# Mutational analysis of a minibinder against an XRE family transcriptional regulator

Target, an XRE family transcriptional regulator from Planctomycetota (possibly one domain of it): MQRHKDRRDRQMTPKRKDPDLSTYQGRCGLRLRTLRERKGITVEELADKLGVSYGAVYRWERGDADPPLRFFPQLATLFGLKSPRLILSAD

Starting minibinder, 88 residues: GKFILRVTYQDPKTGKTETARVEIPFDEKGGISTEPKKIENPPKDPKLLDRMRGRVLLKLLDMKENGVEAEIAKAKKPPVYEVDLNKQ

Folding the sequences together gives this model.
Amino acid sequence: MQRHKDRRDRQMTPKRKDPDLSTYQGRCGLRLRTLRERKGITVEELADKLGVSYGAVYRWERGDADPPLRFFPQLATLFGLKSPRLILSAD
Amino acid sequence: GKFILRVTYQDPKTGKTETARVEIPFDEKGGISTEPKKIENPPKDPKLLDRMRGRVLLKLLDMKENGVEAEIAKAKKPPVYEVDLNKQ
Repeated sequence: MQRHKDRRDRQMTPKRKDPDLSTYQGRCGLRLRTLRERKGITVEELADKLGVSYGAVYRWERGDADPPLRFFPQLATLFGLKSPRLILSAD
Repeated sequence: GKFILRVTYQDPKTGKTETARVEIPFDEKGGISTEPKKIENPPKDPKLLDRMRGRVLLKLLDMKENGVEAEIAKAKKPPVYEVDLNKQ
């Protein structure tokens, strides 16, 4: 009788990882999430507006990837920011 | 295509000025990438490396906003742009 490997499935909990705030990418990811949440925009809504998967948006918010530069003007507009530079963390 | 960011920093252990060479992919459709193709002589200090990544991202955004993509597209050799981590 085969032994089921349920323990490995528990290690795959992608939504539980928070950004690493010791890194710039992690701080930018938290900033992106904060800006999105302040506007009441869900991850799914943001992904749909940009034409990307919501997995991509999750990766940006965790600091695992940067948003492509082409989206920065639209992100700034969606978040009510004066400049695309304000998408990035100040520190 | 590609272009080069020459990143100047001080090695905190030796106090000497060092230069990292960051190759950034560029194509006519996608423009400036945020993912370097190659990084030569990066800072070994983790905090300085983190600061370099932030400053590089800011530089790439500035270049896109100021229309530098047209300049890169016309260049016959990969152009070189400077990033100085010692400046505020």

The site is largely helical. Target Leu69, Phe72, Pro84 and Leu88 form a hydrophobic patch, accompanied by the positively charged Arg27, Arg70 and Arg85. The binder engages it mainly through its first helix, from Asp50 to Glu65, with support from Ile32 and Thr34. All structures and binding effects described here are computed, not measured.

## 1. Asp50Asn and Leu61Ser

With Asp50Asn and Leu61Ser, predicted binding deteriorates sharply. Binder Asp50 normally forms a salt bridge with target Arg27, while Leu61 rests against target Leu69, Phe72, Pro84 and Arg85. The variant has no reliable docking arrangement, and the loss of either charge or hydrophobic bulk could be responsible.

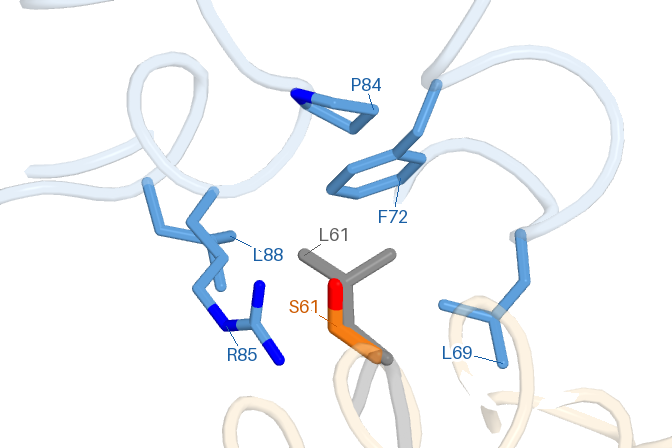
Leu61Ser overlaid on the earlier pose, with the old side chain gray, the new one orange, and target Leu69, Phe72, Pro84 and Arg85 blue. Each close-up shows one of several predicted models, with close polar atoms joined by dashes; a bond that most other predictions lack is treated as absent in the text.

## 2. Glu65Pro

The complex bearing Glu65Pro is likely far looser than with the running best. Binder Glu65 touches target Pro84, but the proline variant cannot be placed confidently. Proline lacks a backbone amide hydrogen and may distort the binding helix.

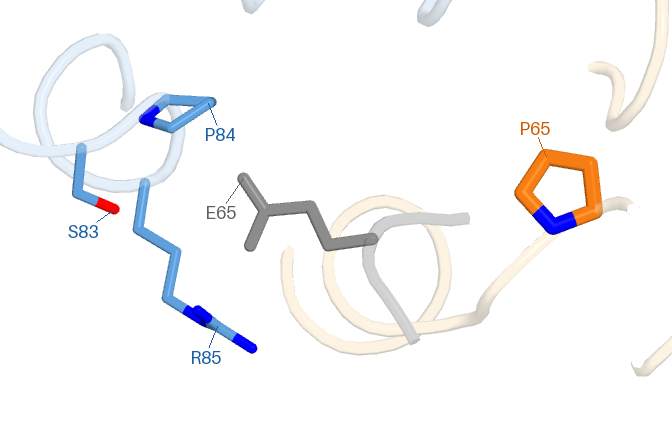
Glu65Pro overlaid on the earlier pose, beside target Ser83, Pro84 and Arg85.

## 3. Arg53Phe and Asp62Ser

Against the running best, Arg53Phe with Asp62Ser likely loses heavily on binding. On the binder helix, Arg53 hydrogen-bonds to target Gln25 and Asp62 pairs with target Arg85. Phenylalanine cannot donate that bond and serine has no charge, which may explain why no dependable pose emerges.

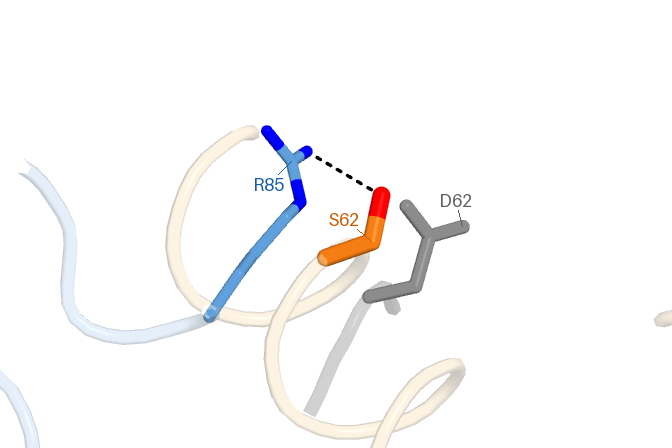
Asp62Ser with target Arg85.

## 4. Leu57Tyr and Leu60Glu

The binder with Leu57Tyr and Leu60Glu is a much weaker predicted hit than the running best. Binder Leu57 contacts target Leu88, and Leu60 only grazes target Leu69. The variant's placement is uncertain, but both mutations plausibly bring polar groups too near the hydrophobic patch.

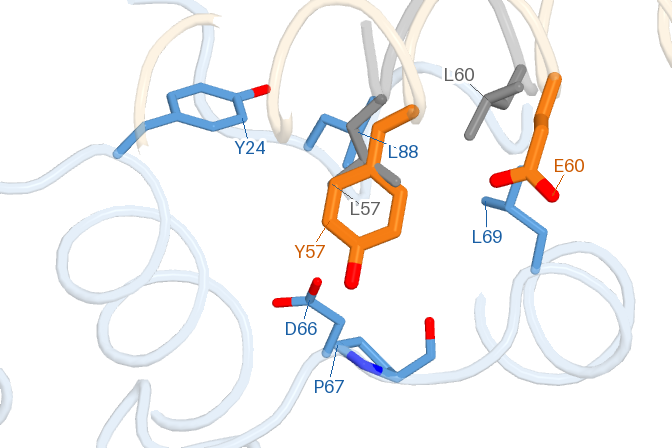
Leu57Tyr and Leu60Glu with target Tyr24, Asp66, Leu69 and Leu88.

## 5. Asp50Glu

With Asp50Glu, computed binding falls steeply. Besides pairing with target Arg27, binder Asp50 nestles against Thr23 and Tyr24 and hydrogen-bonds to the Tyr24 backbone. Glutamate keeps the charge yet yields no trustworthy pose, suggesting that one extra methylene group upsets this geometry.

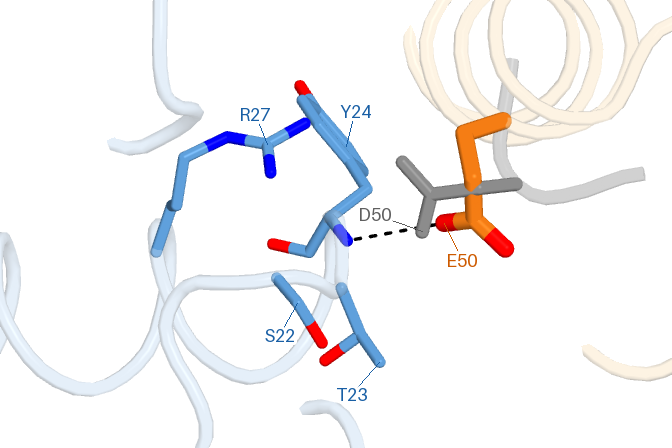
Asp50Glu with target Thr23, Tyr24 and Arg27.

## 6. Leu60Ile and Asp62Ser

Leu60Ile with Asp62Ser likely gives a much looser complex than the running best. Binder Leu60 contributes little contact, so losing the Asp62 salt bridge to target Arg85 is the likelier cause. However, the pose is unresolved, and neither this step nor step 3 isolates Asp62Ser.

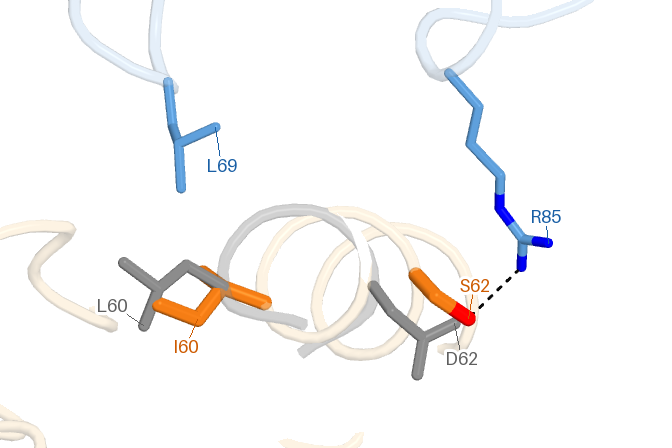
Asp62Ser and Leu60Ile with target Leu69 and Arg85.

## 7. Thr34Ala and Leu61Met

Against the running best, Thr34Ala with Leu61Met likely loses on binding by a wide margin. Binder Thr34, in a loop, and Leu61 both touch target Leu69. Trimming one and reshaping the other may spoil that fit, although no reliable pose is available to show it.

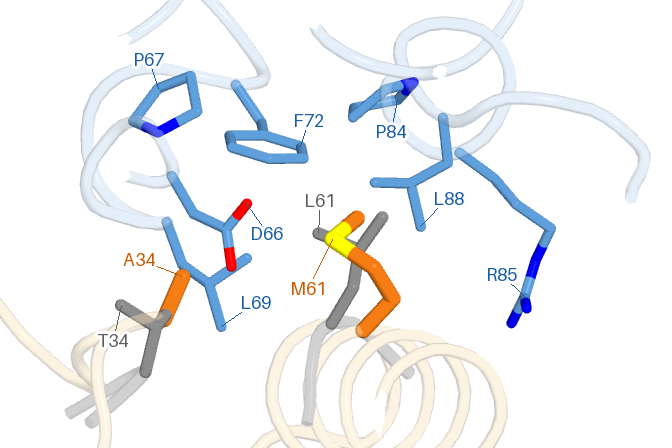
Leu61Met and Thr34Ala with target Asp66, Leu69, Phe72 and Pro84.

## 8. Lys64Tyr

The binder with Lys64Tyr is a stronger predicted hit than the running best, until now the starting design. This helix position keeps its contacts with target Leu69 and Arg70 and adds Pro73, while binder Thr34 gains contact with target Asp66. The ring probably offers a broader packing surface, and removing a positive charge beside Arg70 may also help. Lys64Tyr is carried forward.

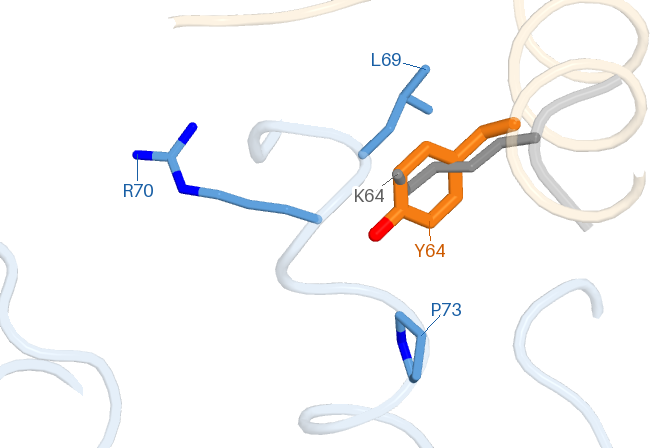
Lys64Tyr with target Leu69, Arg70 and Pro73.

## 9. Leu57Phe and Tyr64Glu

With Leu57Phe and Tyr64Glu, modelled binding deteriorates. Binder Phe57 reaches target Tyr24, Asp66, Leu69 and Phe72 as well as Leu88, and Glu64 forms a salt bridge with target Arg70 but gives up Pro73. The added contacts may not repay the loss of the tyrosine ring, or Phe57 may crowd the interface.

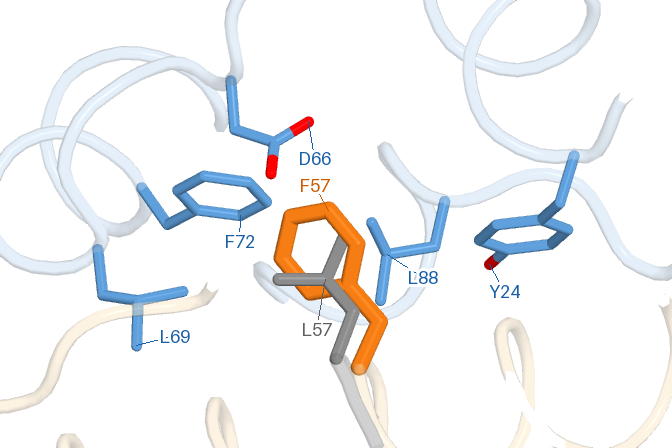
Leu57Phe with target Tyr24, Asp66, Leu69, Phe72 and Leu88.

## 10. Glu35Asp and Leu61Phe

The complex bearing Glu35Asp and Leu61Phe is likely far looser than with the running best. Shortening binder loop residue 35 withdraws a like charge from target Asp66. Phe61 keeps the leucine's partners and touches target Pro84, but binder Tyr64 and Glu65 lose target Pro73 and Pro84, respectively. The larger ring may displace that part of the helix.

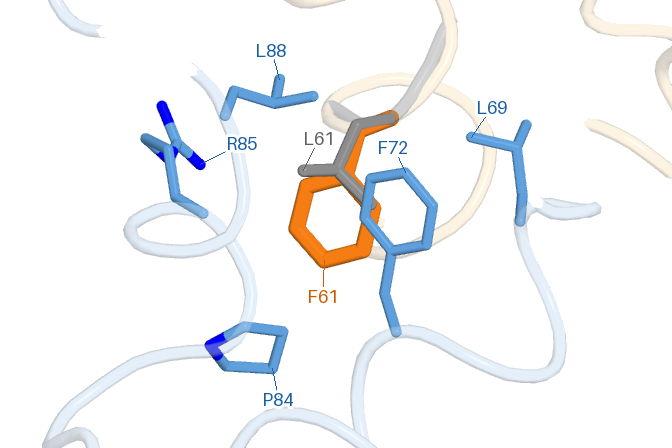
Leu61Phe with target Leu69, Phe72, Pro84 and Arg85.

## 11. Leu58Val and Leu61Phe

Against the running best, Leu58Val with Leu61Phe likely loses on binding. Binder Leu58 lies against target Arg85 and Leu88, which the shorter valine scarcely reaches. Binder Tyr64 and Glu65 shed the same contacts as in step 10, pointing to the shared Phe61 as the source of that shift.

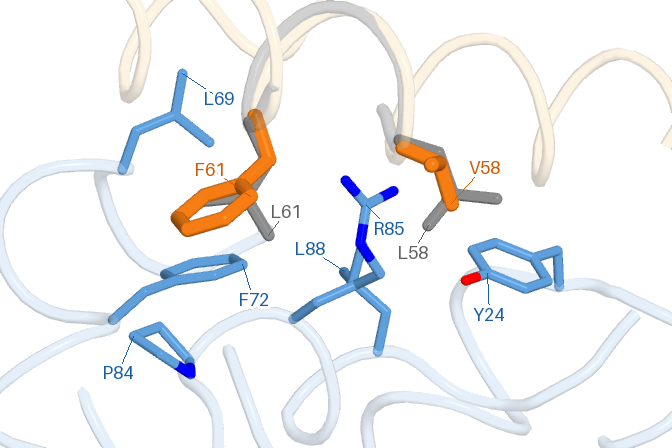
Leu61Phe and Leu58Val with target Phe72, Pro84, Arg85 and Leu88.

## 12. Gly30Glu and Lys77Glu

The binder with Gly30Glu and Lys77Glu is expected to be a stronger hit than the running best. In the binder's third strand, Glu30 forms a salt bridge with target Arg70 where glycine has no lasting contact. Loop residue 77 makes no stable contact before or after. The bridge is a plausible explanation, though both mutations add negative charge that could suit this arginine-rich site. Both are carried forward.

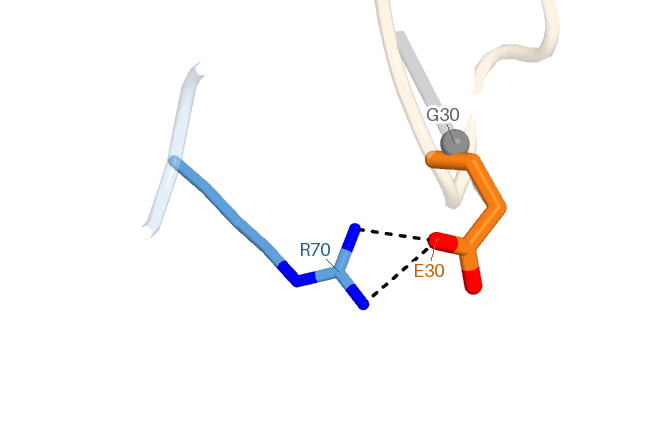
Gly30Glu with target Arg70.

## 13. Asp50Trp

With Asp50Trp, predicted binding weakens. The tryptophan spreads over target Ser22, Thr23, Tyr24 and Arg27, but the salt bridge and backbone hydrogen bond disappear. Together with Asp50Glu, this suggests that a precisely placed carboxylate matters more here than surface area.

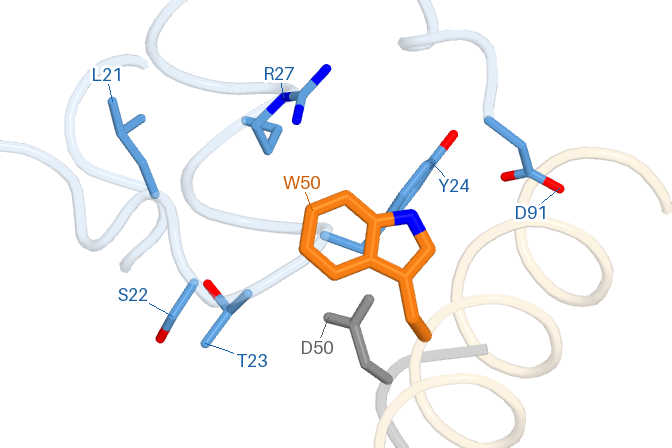
Asp50Trp with target Ser22, Thr23, Tyr24 and Arg27.

## 14. Arg6Leu and Glu65Met

Arg6Leu with Glu65Met likely gives a tighter complex than the running best. Binder Met65 touches target Pro84 as glutamate does, and residue 6, in the first strand, has no persistent target contact in either form. The contacts alone do not explain the gain, although nonpolar methionine may suit the proline ring better. Both mutations are carried forward.

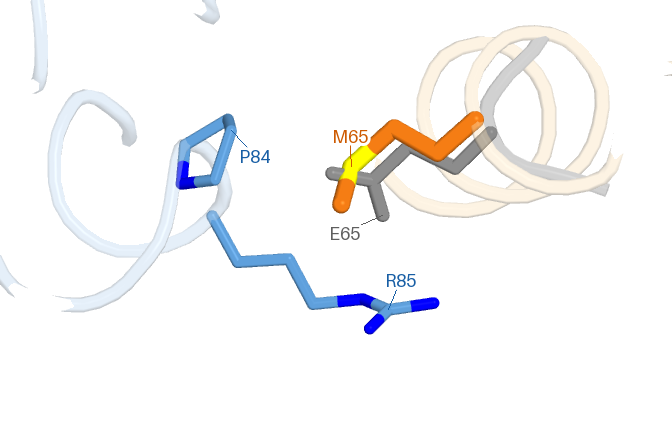
Glu65Met with target Pro84 and Arg85.

## 15. Leu57Thr and Leu61Lys

Against the running best, Leu57Thr with Leu61Lys likely loses badly on binding. Binder Thr57 keeps target Leu88 and adds Tyr24. Lys61 hydrogen-bonds to the backbone of target Arg85, Ile87 and Leu88 but stops packing against Leu69, Pro84 and Leu88, and binder Leu58 also loses Leu88. New polar bonds, here and elsewhere, apparently cannot replace the hydrophobic packing.

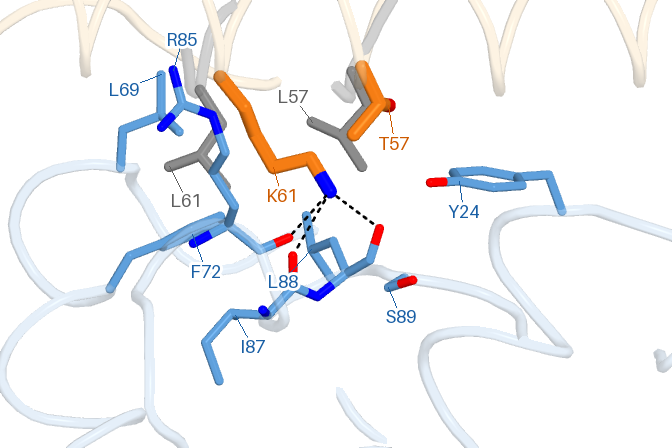
Leu61Lys and Leu57Thr with target Tyr24, Phe72, Arg85, Ile87 and Leu88.

## 16. Ile32Glu and Leu58Gly

The binder with Ile32Glu and Leu58Gly is a weaker predicted hit than the running best. In the third strand, Glu32 trades packing against target Leu69 for a salt bridge to Arg70 and hydrogen bonds to the backbone of both. Binder Thr34 loses target Asp66 and Leu69, and Gly58 hardly reaches target Leu88. Reduced hydrophobic coverage may be the cause, and glycine could also destabilize the helix.

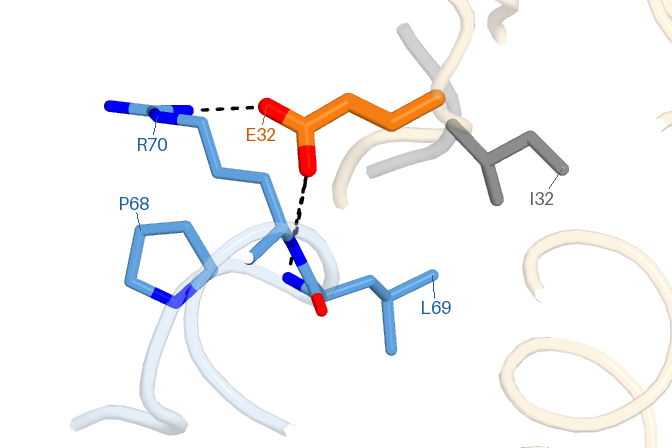
Ile32Glu with target Pro68, Leu69 and Arg70.

## Final design and target preferences

The best design comes from step 14 and carries Arg6Leu, Gly30Glu, Lys64Tyr, Glu65Met and Lys77Glu. Its predicted binding is far better than that of the starting design, and its interface is modelled with confidence.

Final sequence: GKFILLVTYQDPKTGKTETARVEIPFDEKEGISTEPKKIENPPKDPKLLDRMRGRVLLKLLDMYMNGVEAEIAKAKEPPVYEVDLNKQ

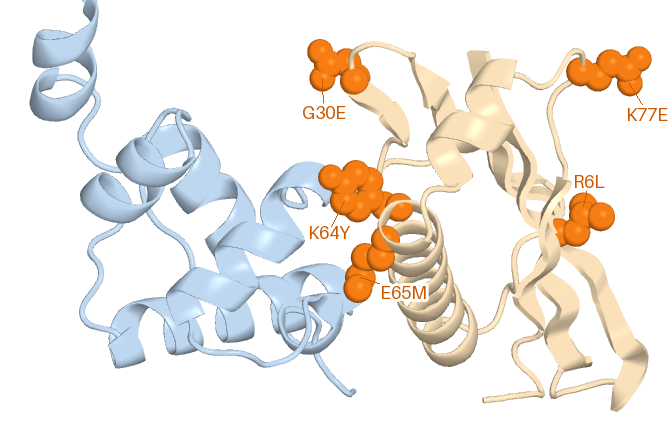
The final complex, with the target pale blue, the binder pale orange and side chains that differ from the start as orange spheres.

The predictions favor a binder helix that presents Leu57, Leu58 and especially Leu61 to the hydrophobic patch, with Ile32 and Thr34 covering target Leu69. They favor tyrosine at position 64, reaching target Pro73, which is the only gain traced to a single mutation. A nonpolar residue at 65 may also help. Around this core, they favor acidic partners for the target's arginines: Asp50 for Arg27, Asp62 for Arg85 and probably Glu30 for Arg70.

They disfavor proline at 65 and larger replacements for Asp50, even one of the same charge. Every variant that replaces a core leucine also fares worse, although each carries a second mutation. Extra polar bonds are best avoided when they come at the expense of existing hydrophobic packing.